# Fitting a minibinder to a flavodoxin-like domain

A surface that mixes aromatic rings, hydroxyl groups and charges poses a chemical problem: a binder must cover the nonpolar parts while replacing the hydrogen bonds that buried polar groups once made with water. Here a 90-residue minibinder faced such a site on a flavodoxin-like domain-containing protein from Secundilactobacillus.

Target sequence: MTAKNLIAFYSWSGNTEALATAISHLTDSDVYEIKVPADTFSDDMYATSDIAKQQLANNQLPSLSGQVPDVSQYEHVFVGGPTWSGAPSTPVLRFLNAIKDSPVTLIPFYTHAGTAGGYEQAFAKAAAQSHVLKGFGTSGYGVGHAESQVKAWLNRIGID

Starting binder: MSLDELNAEFLKKLAELEYEELKELLKEYDKLYEKLGFRISVEVKKDGDEITAYIHVYDENDPSNIVAAARVIYKNGKVKSFDPPDFGGV

In silico complex, binder last:
Amino acid sequence: MTAKNLIAFYSWSGNTEALATAISHLTDSDVYEIKVPADTFSDDMYATSDIAKQQLANNQLPSLSGQVPDVSQYEHVFVGGPTWSGAPSTPVLRFLNAIKDSPVTLIPFYTHAGTAGGYEQAFAKAAAQSHVLKGFGTSGYGVGHAESQVKAWLNRIGID
Amino acid sequence: MSLDELNAEFLKKLAELEYEELKELLKEYDKLYEKLGFRISVEVKKDGDEITAYIHVYDENDPSNIVAAARVIYKNGKVKSFDPPDFGGV
Repeated sequence: MTAKNLIAFYSWSGNTEALATAISHLTDSDVYEIKVPADTFSDDMYATSDIAKQQLANNQLPSLSGQVPDVSQYEHVFVGGPTWSGAPSTPVLRFLNAIKDSPVTLIPFYTHAGTAGGYEQAFAKAAAQSHVLKGFGTSGYGVGHAESQVKAWLNRIGID
Repeated sequence: MSLDELNAEFLKKLAELEYEELKELLKEYDKLYEKLGFRISVEVKKDGDEITAYIHVYDENDPSNIVAAARVIYKNGKVKSFDPPDFGGV
């Protein structure tokens, strides 16, 4: 009934969604979009950055809309989002906190604007007890051209 | 040099240089970006002893396609804050 994998992603403008779609075409995966209430962020990138920084400074990660799925039944959970300040976006951090008591194998994927900084290290810290495999990151420009790189990455980490 | 490599180098330089060096840096990198089909725009706002610069790298043939961006705030000419927006996830 359930696929082998889950793809969970947050996308602010659509770039991470496009990467999630590419992964879904190459794997046996269910797809879950991490959503936040409509007024959580701005449609302006600098205002959104300021909001996210305030969330982190106040230790107040955004609420998630809808019900977080039970991840315990999946072989792998892909977790994706934009790179915000060299780290996972605040909705992704909230999702990781929501699943922290259900250890599972996590695979990060992310989009960035030229550098991802220490994204995978920050992701692994937020993943708590879960095992984290090598992730895949690409630029927003690069996501439209990434299919062969995604396929190669999936092969390297052992995902059929 | 790839676009991703040029973006990383440019953003690193932006975070390191003082306001008085900004114009020369933008002139240098505009030439490099032009070879790849991109251009740099800058908007500067001054408020007392602070200067905020909004810097965008955009596709010359589609200016709505921004491939790198930063907001730099200077106080007394020195970098007070550097905020590369998260366009990789945009």

All structures and effects were computed rather than measured, from a model's assessment of each predicted interface. Each candidate was made from, and compared with, the best design so far, called the parent sequence.

Candidate 1. After p.Asp86Gln, the predicted affinity for the target was about the same. The binder's loop aspartate had rested against target Thr83, whereas glutamine lay against Trp84, and binder Phe38 gained contact with target Tyr141. The negative charge apparently contributed little in this arrangement. The edit was not kept.

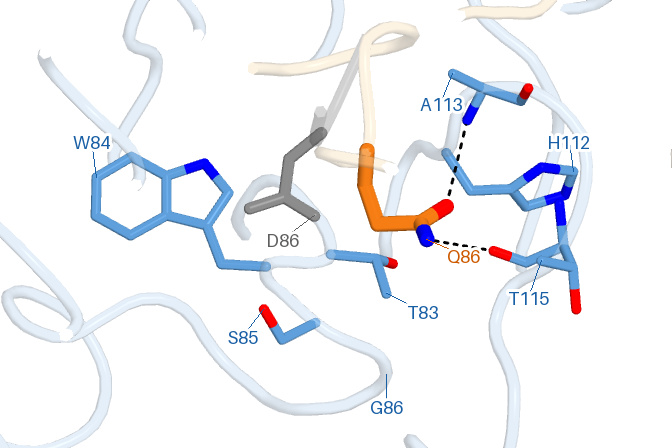
The p.Asp86Gln edit near target Thr83 and Trp84, with the old side chain gray, the new one orange and target residues blue. Throughout, dashed lines are the polar contacts of just the one model drawn; the text follows the consensus of the predictions, so the two can differ.

Candidate 2. With p.Asp86Glu/p.Val90Gln, the modelled binder appeared to bind more tightly. Glu86, one methylene longer than aspartate, only grazed target Thr83 and Trp84. The terminal valine had brushed target Asn15; now the backbones of binder Gln90 and Gly89 both hydrogen-bonded to target Ser13. These bonds may have secured the tail, although neither edit could be credited alone. This became the parent sequence.

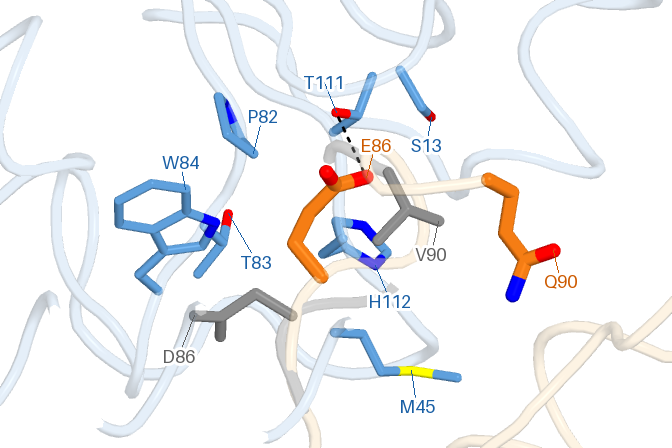
The p.Asp86Glu/p.Val90Gln edits with target Ser13, Thr83 and Trp84.

Candidate 3. The p.Arg71Gln edit counted as a loss for predicted binding. On the binder's third strand, arginine had lain against target Tyr46 and formed a salt bridge with Asp50, despite the nearby positive charge of Lys53. With glutamine, the binder could not be placed reliably. A shorter, neutral side chain cannot form that bridge, which probably explained the loss. Arginine was retained.

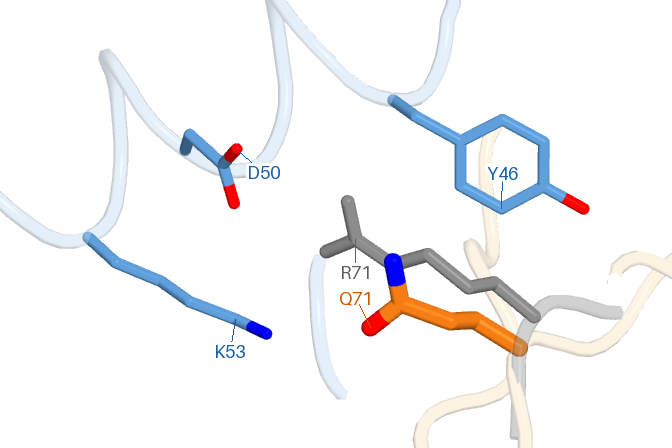
The p.Arg71Gln edit with target Tyr46, Asp50 and Lys53.

Candidate 4. The p.Leu3Phe/p.Pro84Val/p.Phe87Pro variant was predicted to bind better. In the first helix, Phe3 kept leucine's contact with target Tyr141. In the loop, Val84 lightly touched target Ala113 where proline had lacked a steady partner, and Pro87 kept phenylalanine's contact with Ala113 but lost target Met45. Binder Asn7 gained a hydrogen bond to the Ala113 backbone, and Glu86 replaced Gly89 in bonding to target Ser13. Moving the proline may have reshaped the loop, but the edits were not separated. All three entered the parent sequence.

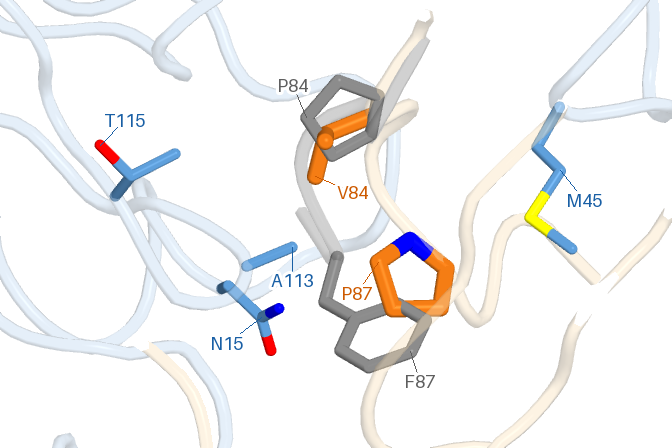
The p.Pro84Val/p.Phe87Pro edits with target Met45 and Ala113.

Candidate 5. The p.Glu86Lys edit rendered the binder far less potent in predicted binding. Glutamate had nestled against target Trp12, Ser13 and Pro82, hydrogen-bonding to Ser13. Lysine instead lay against target Thr83 and Trp84, bonding to the Thr83 backbone, while binder Asn7 and Pro87 lost their hold on target Ala113. Exchanging a hydrogen-bond acceptor for a longer, positively charged donor seemingly displaced the loop. The edit was discarded.

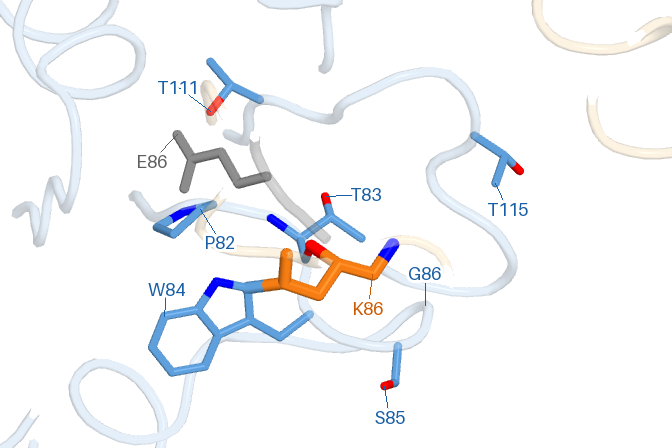
The p.Glu86Lys edit with target Pro82, Thr83 and Trp84.

Candidate 6. As for p.Ala8Leu/p.Glu86Asp/p.Gly89Pro, the binder ended up with worse predicted binding. Position 8 in the first helix went from grazing target Gly114 to pressing on Thr115. Binder Asp86 left the target's Ser13 region for Ser49 and Ser85, while binder Pro89 moved to target Ala113. The binder's Asn7 hydrogen bond disappeared, so the new contacts seemed to reflect a less favorable placement. The parent sequence stood.

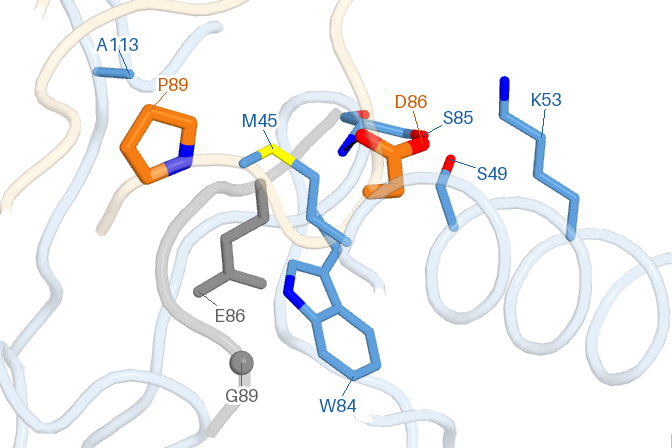
The p.Glu86Asp/p.Gly89Pro edits with target Ser49, Ser85 and Ala113, the old binder overlaid on the new pose.

Candidate 7. After p.Ala68Gln/p.Asp83Tyr, the computed affinity was far lower. On the third strand, Ala68 had just reached target Ala113; on the fourth, Asp83 had hydrogen-bonded to target Ser49 and paired with the charge of Lys53. The variant gave no trustworthy binding geometry. Loss of the salt bridge or added bulk at either position could have been responsible, and neither edit was kept.

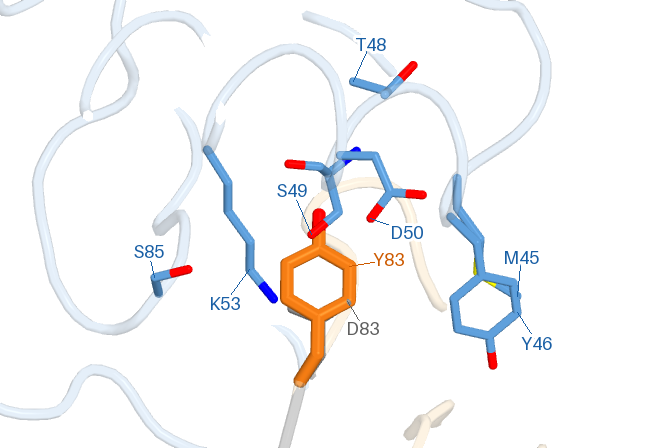
The p.Asp83Tyr edit with target Ser49 and Lys53, the variant overlaid on the earlier pose.

Candidate 8. With p.Asp4Pro/p.Val67Ile/p.Ala70Val, the modelled binder appeared to bind less tightly. Pro4 lost aspartate's hydrogen bond from the first helix to target Ser139. On the third strand, Val70 lost alanine's backbone bond to target Tyr46, and Ile67 added only glancing contact with target Ala113 and Tyr141. Binder Asn7 and Leu11 also lost contacts, suggesting that the helix had shifted. The edits were dropped.

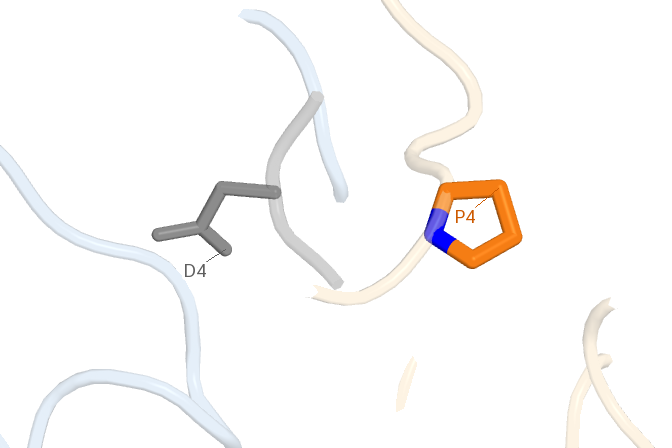
The p.Asp4Pro edit, with the old binder overlaid on the new pose and no target residue near enough to draw.

Candidate 9. The p.Ala68Asp/p.Arg71Lys/p.Pro87Thr combination amounted to a large loss for predicted binding. Binder Ala68 and Pro87 had bordered target Ala113, and Arg71 had engaged target Tyr46 and Asp50. Although lysine preserved the positive charge, the variant's placement was too uncertain for contacts to identify a cause. The parent sequence was unchanged.

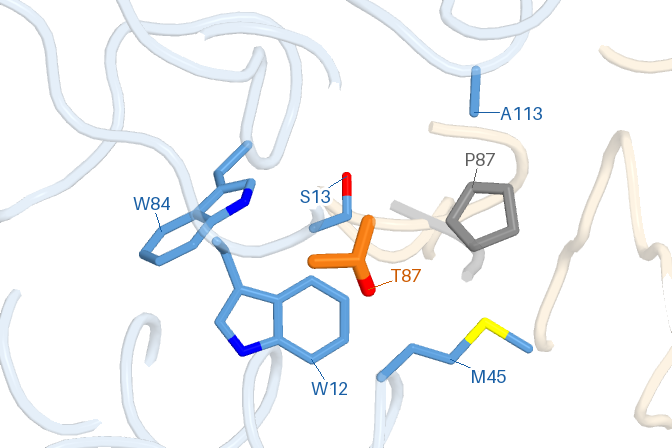
The p.Pro87Thr edit with target Trp12, Met45 and Ala113, the variant overlaid on the earlier pose.

Candidate 10. The p.Glu86Gly/p.Gln90Val variant was predicted to bind worse. Glutamate's contacts around target Ser13 gave way to a bond from the glycine backbone to target Trp84, and the previously unengaged position 90 bonded through its backbone to target Thr111. Binder Asn7 and Pro87 again lost target Ala113. The backbone bonds apparently did not compensate, and both edits were set aside.

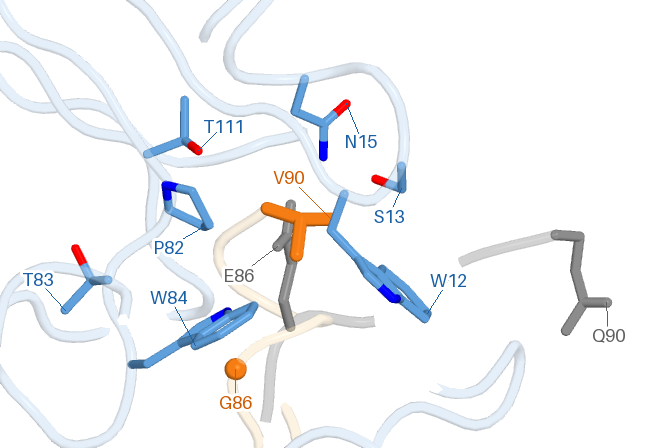
The p.Glu86Gly/p.Gln90Val edits with target Ser13, Trp84 and Thr111.

Candidate 11. The p.Tyr54Val edit rendered the binder less potent in computed binding. Both residues on the second strand contacted target Tyr46, but small, branched valine probably covered less of its ring. Binder Asp83 also came close to the like charge of target Asp50. Tyrosine was retained.

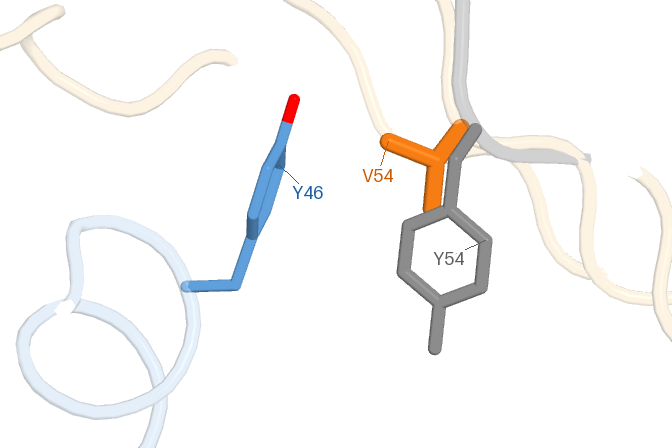
The p.Tyr54Val edit with target Tyr46.

Candidate 12. As for p.His56Tyr/p.Arg71Ala/p.Gly89Asn, the binder ended up with far worse predicted binding. His56, on the second strand, had contacted target Met45 and hydrogen-bonded to Tyr46, while binder Gly89 had made only faint contacts. No dependable pose emerged. Removing arginine's bridge to target Asp50 was a plausible contributor, given candidate 3, but the other edits may also have mattered. None was kept.

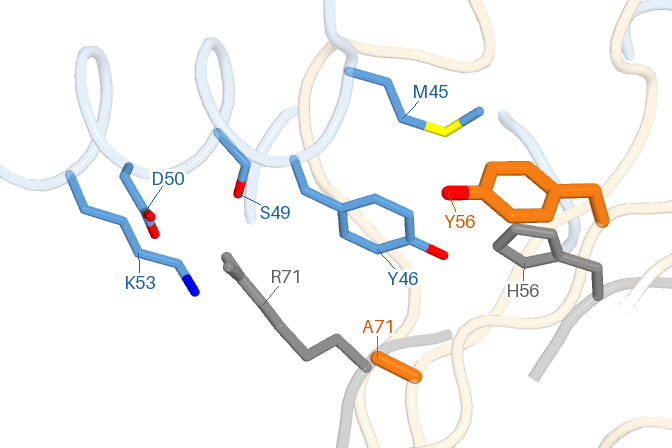
The p.His56Tyr/p.Arg71Ala edits with target Met45, Tyr46 and Asp50.

Candidate 13. After p.Tyr74Phe, the predicted affinity was far higher. Neither residue at this third-strand position touched the target consistently, so the contacts did not explain the gain. Removing the hydroxyl might have improved the binder's internal packing. The edit joined the parent sequence.

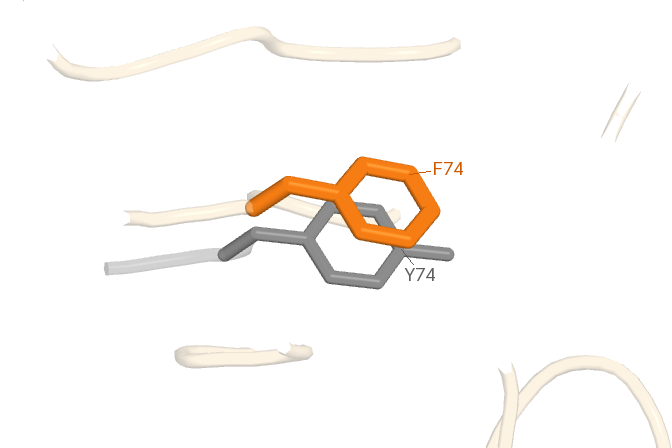
The p.Tyr74Phe edit, with no target residue near enough to draw.

Candidate 14. With p.Ala8Leu/p.Ser81Glu, the modelled binder appeared to bind much less tightly. Leu8, like alanine, only skimmed target Gly114, while fourth-strand position 81 went from no steady contact to brushing target Lys53. Binder Glu86 gained a bond to target Thr111 but lost its Trp12 contact and its bonds to Trp84 and the Ser13 backbone, suggesting an indirect effect. The pair was rejected.

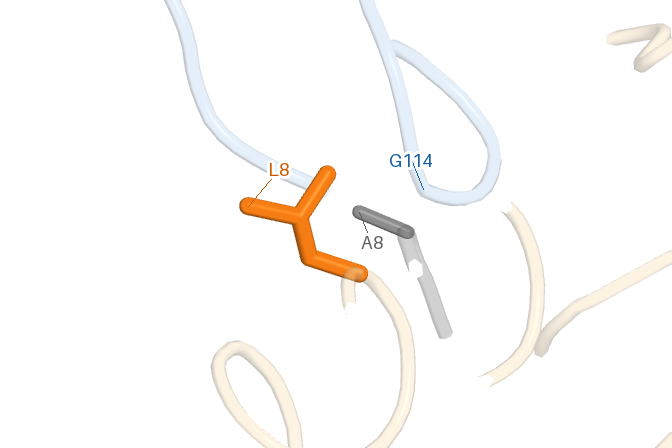
The p.Ala8Leu edit with target Gly114.

Candidate 15. The p.Phe10Leu/p.Ser81Glu pair was roughly neutral for predicted binding. Neither position 10, in the first helix, nor position 81 had a steady target partner before or after. Binder Gln90 gained a backbone bond to target Asp43, perhaps offset by binder Asp83 approaching target Asp50. Glu81 was thus tolerated here, but the parent sequence stood.

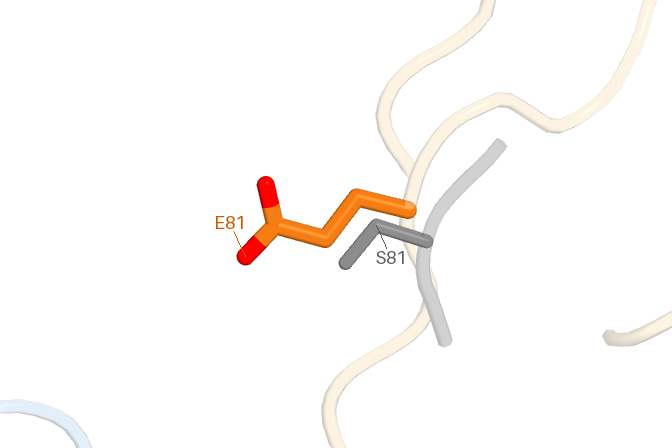
The p.Ser81Glu edit, with no target residue near enough to draw.

Candidate 16. The p.Ala8Leu variant was predicted to bind far worse. Where alanine had grazed target Gly114, leucine pressed against Thr115, and binder Ala70 lost its backbone bond to target Tyr46. The added bulk may have altered how the binder sat. This edit alone could account for candidate 14, although the smaller loss in candidate 6 suggested that its cost depended on context. Alanine was retained.

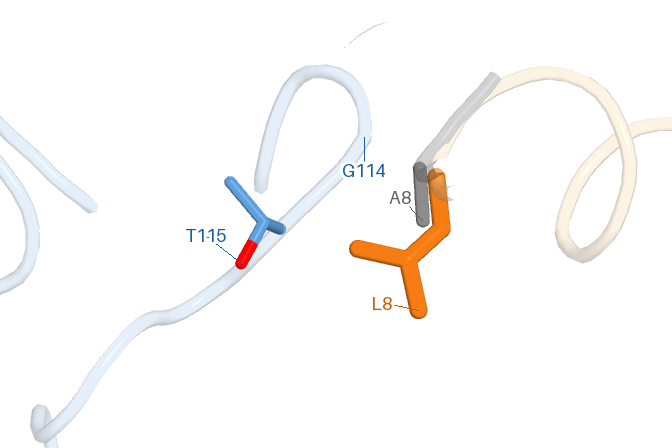
The p.Ala8Leu edit with target Gly114 and Thr115.

The best design was candidate 13, which carried p.Leu3Phe/p.Tyr74Phe/p.Pro84Val/p.Asp86Glu/p.Phe87Pro/p.Val90Gln. It had a confidently modelled interface and was predicted to bind far better than the starting binder.

Final binder: MSFDELNAEFLKKLAELEYEELKELLKEYDKLYEKLGFRISVEVKKDGDEITAYIHVYDENDPSNIVAAARVIFKNGKVKSFDVPEPGGQ

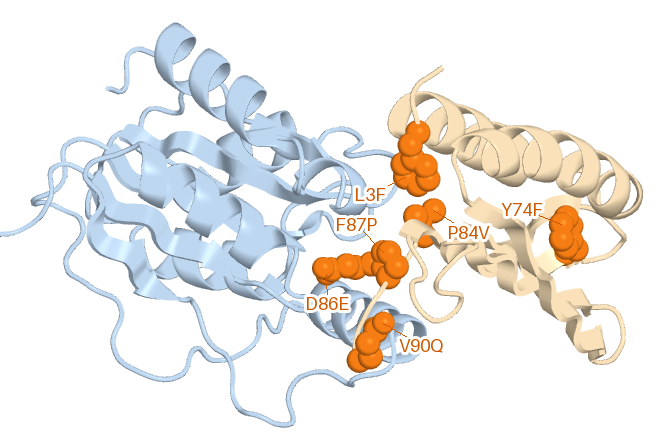
The final complex, with the target pale blue, the binder pale orange and side chains that differ from the start as orange spheres.

The predictions favored a binder that held three regions of this target. In the binder's sheet, aromatic Tyr54, hydrogen-bonding His56 and the Ala70 backbone met target Tyr46, while positive Arg71 and negative Asp83 complemented target Asp50 and Lys53. In its first helix, a hydrophobic residue at position 3 covered target Tyr141, and polar Asp4 and Asn7 bonded to target Ser139 and Ala113. In its terminal loop, Glu86 reached target Ser13 and Trp84, flanked by prolines making nonpolar contacts.

The predictions also favored phenylalanine over tyrosine at binder position 74, despite its lack of steady target contact. They argued against leucine's bulk at 8, a small valine at 54, loss of the charge at 71 and lysine at 86. Replacing Asp4, His56 or Asp83 also looked unpromising, though those positions were changed only in combination with others.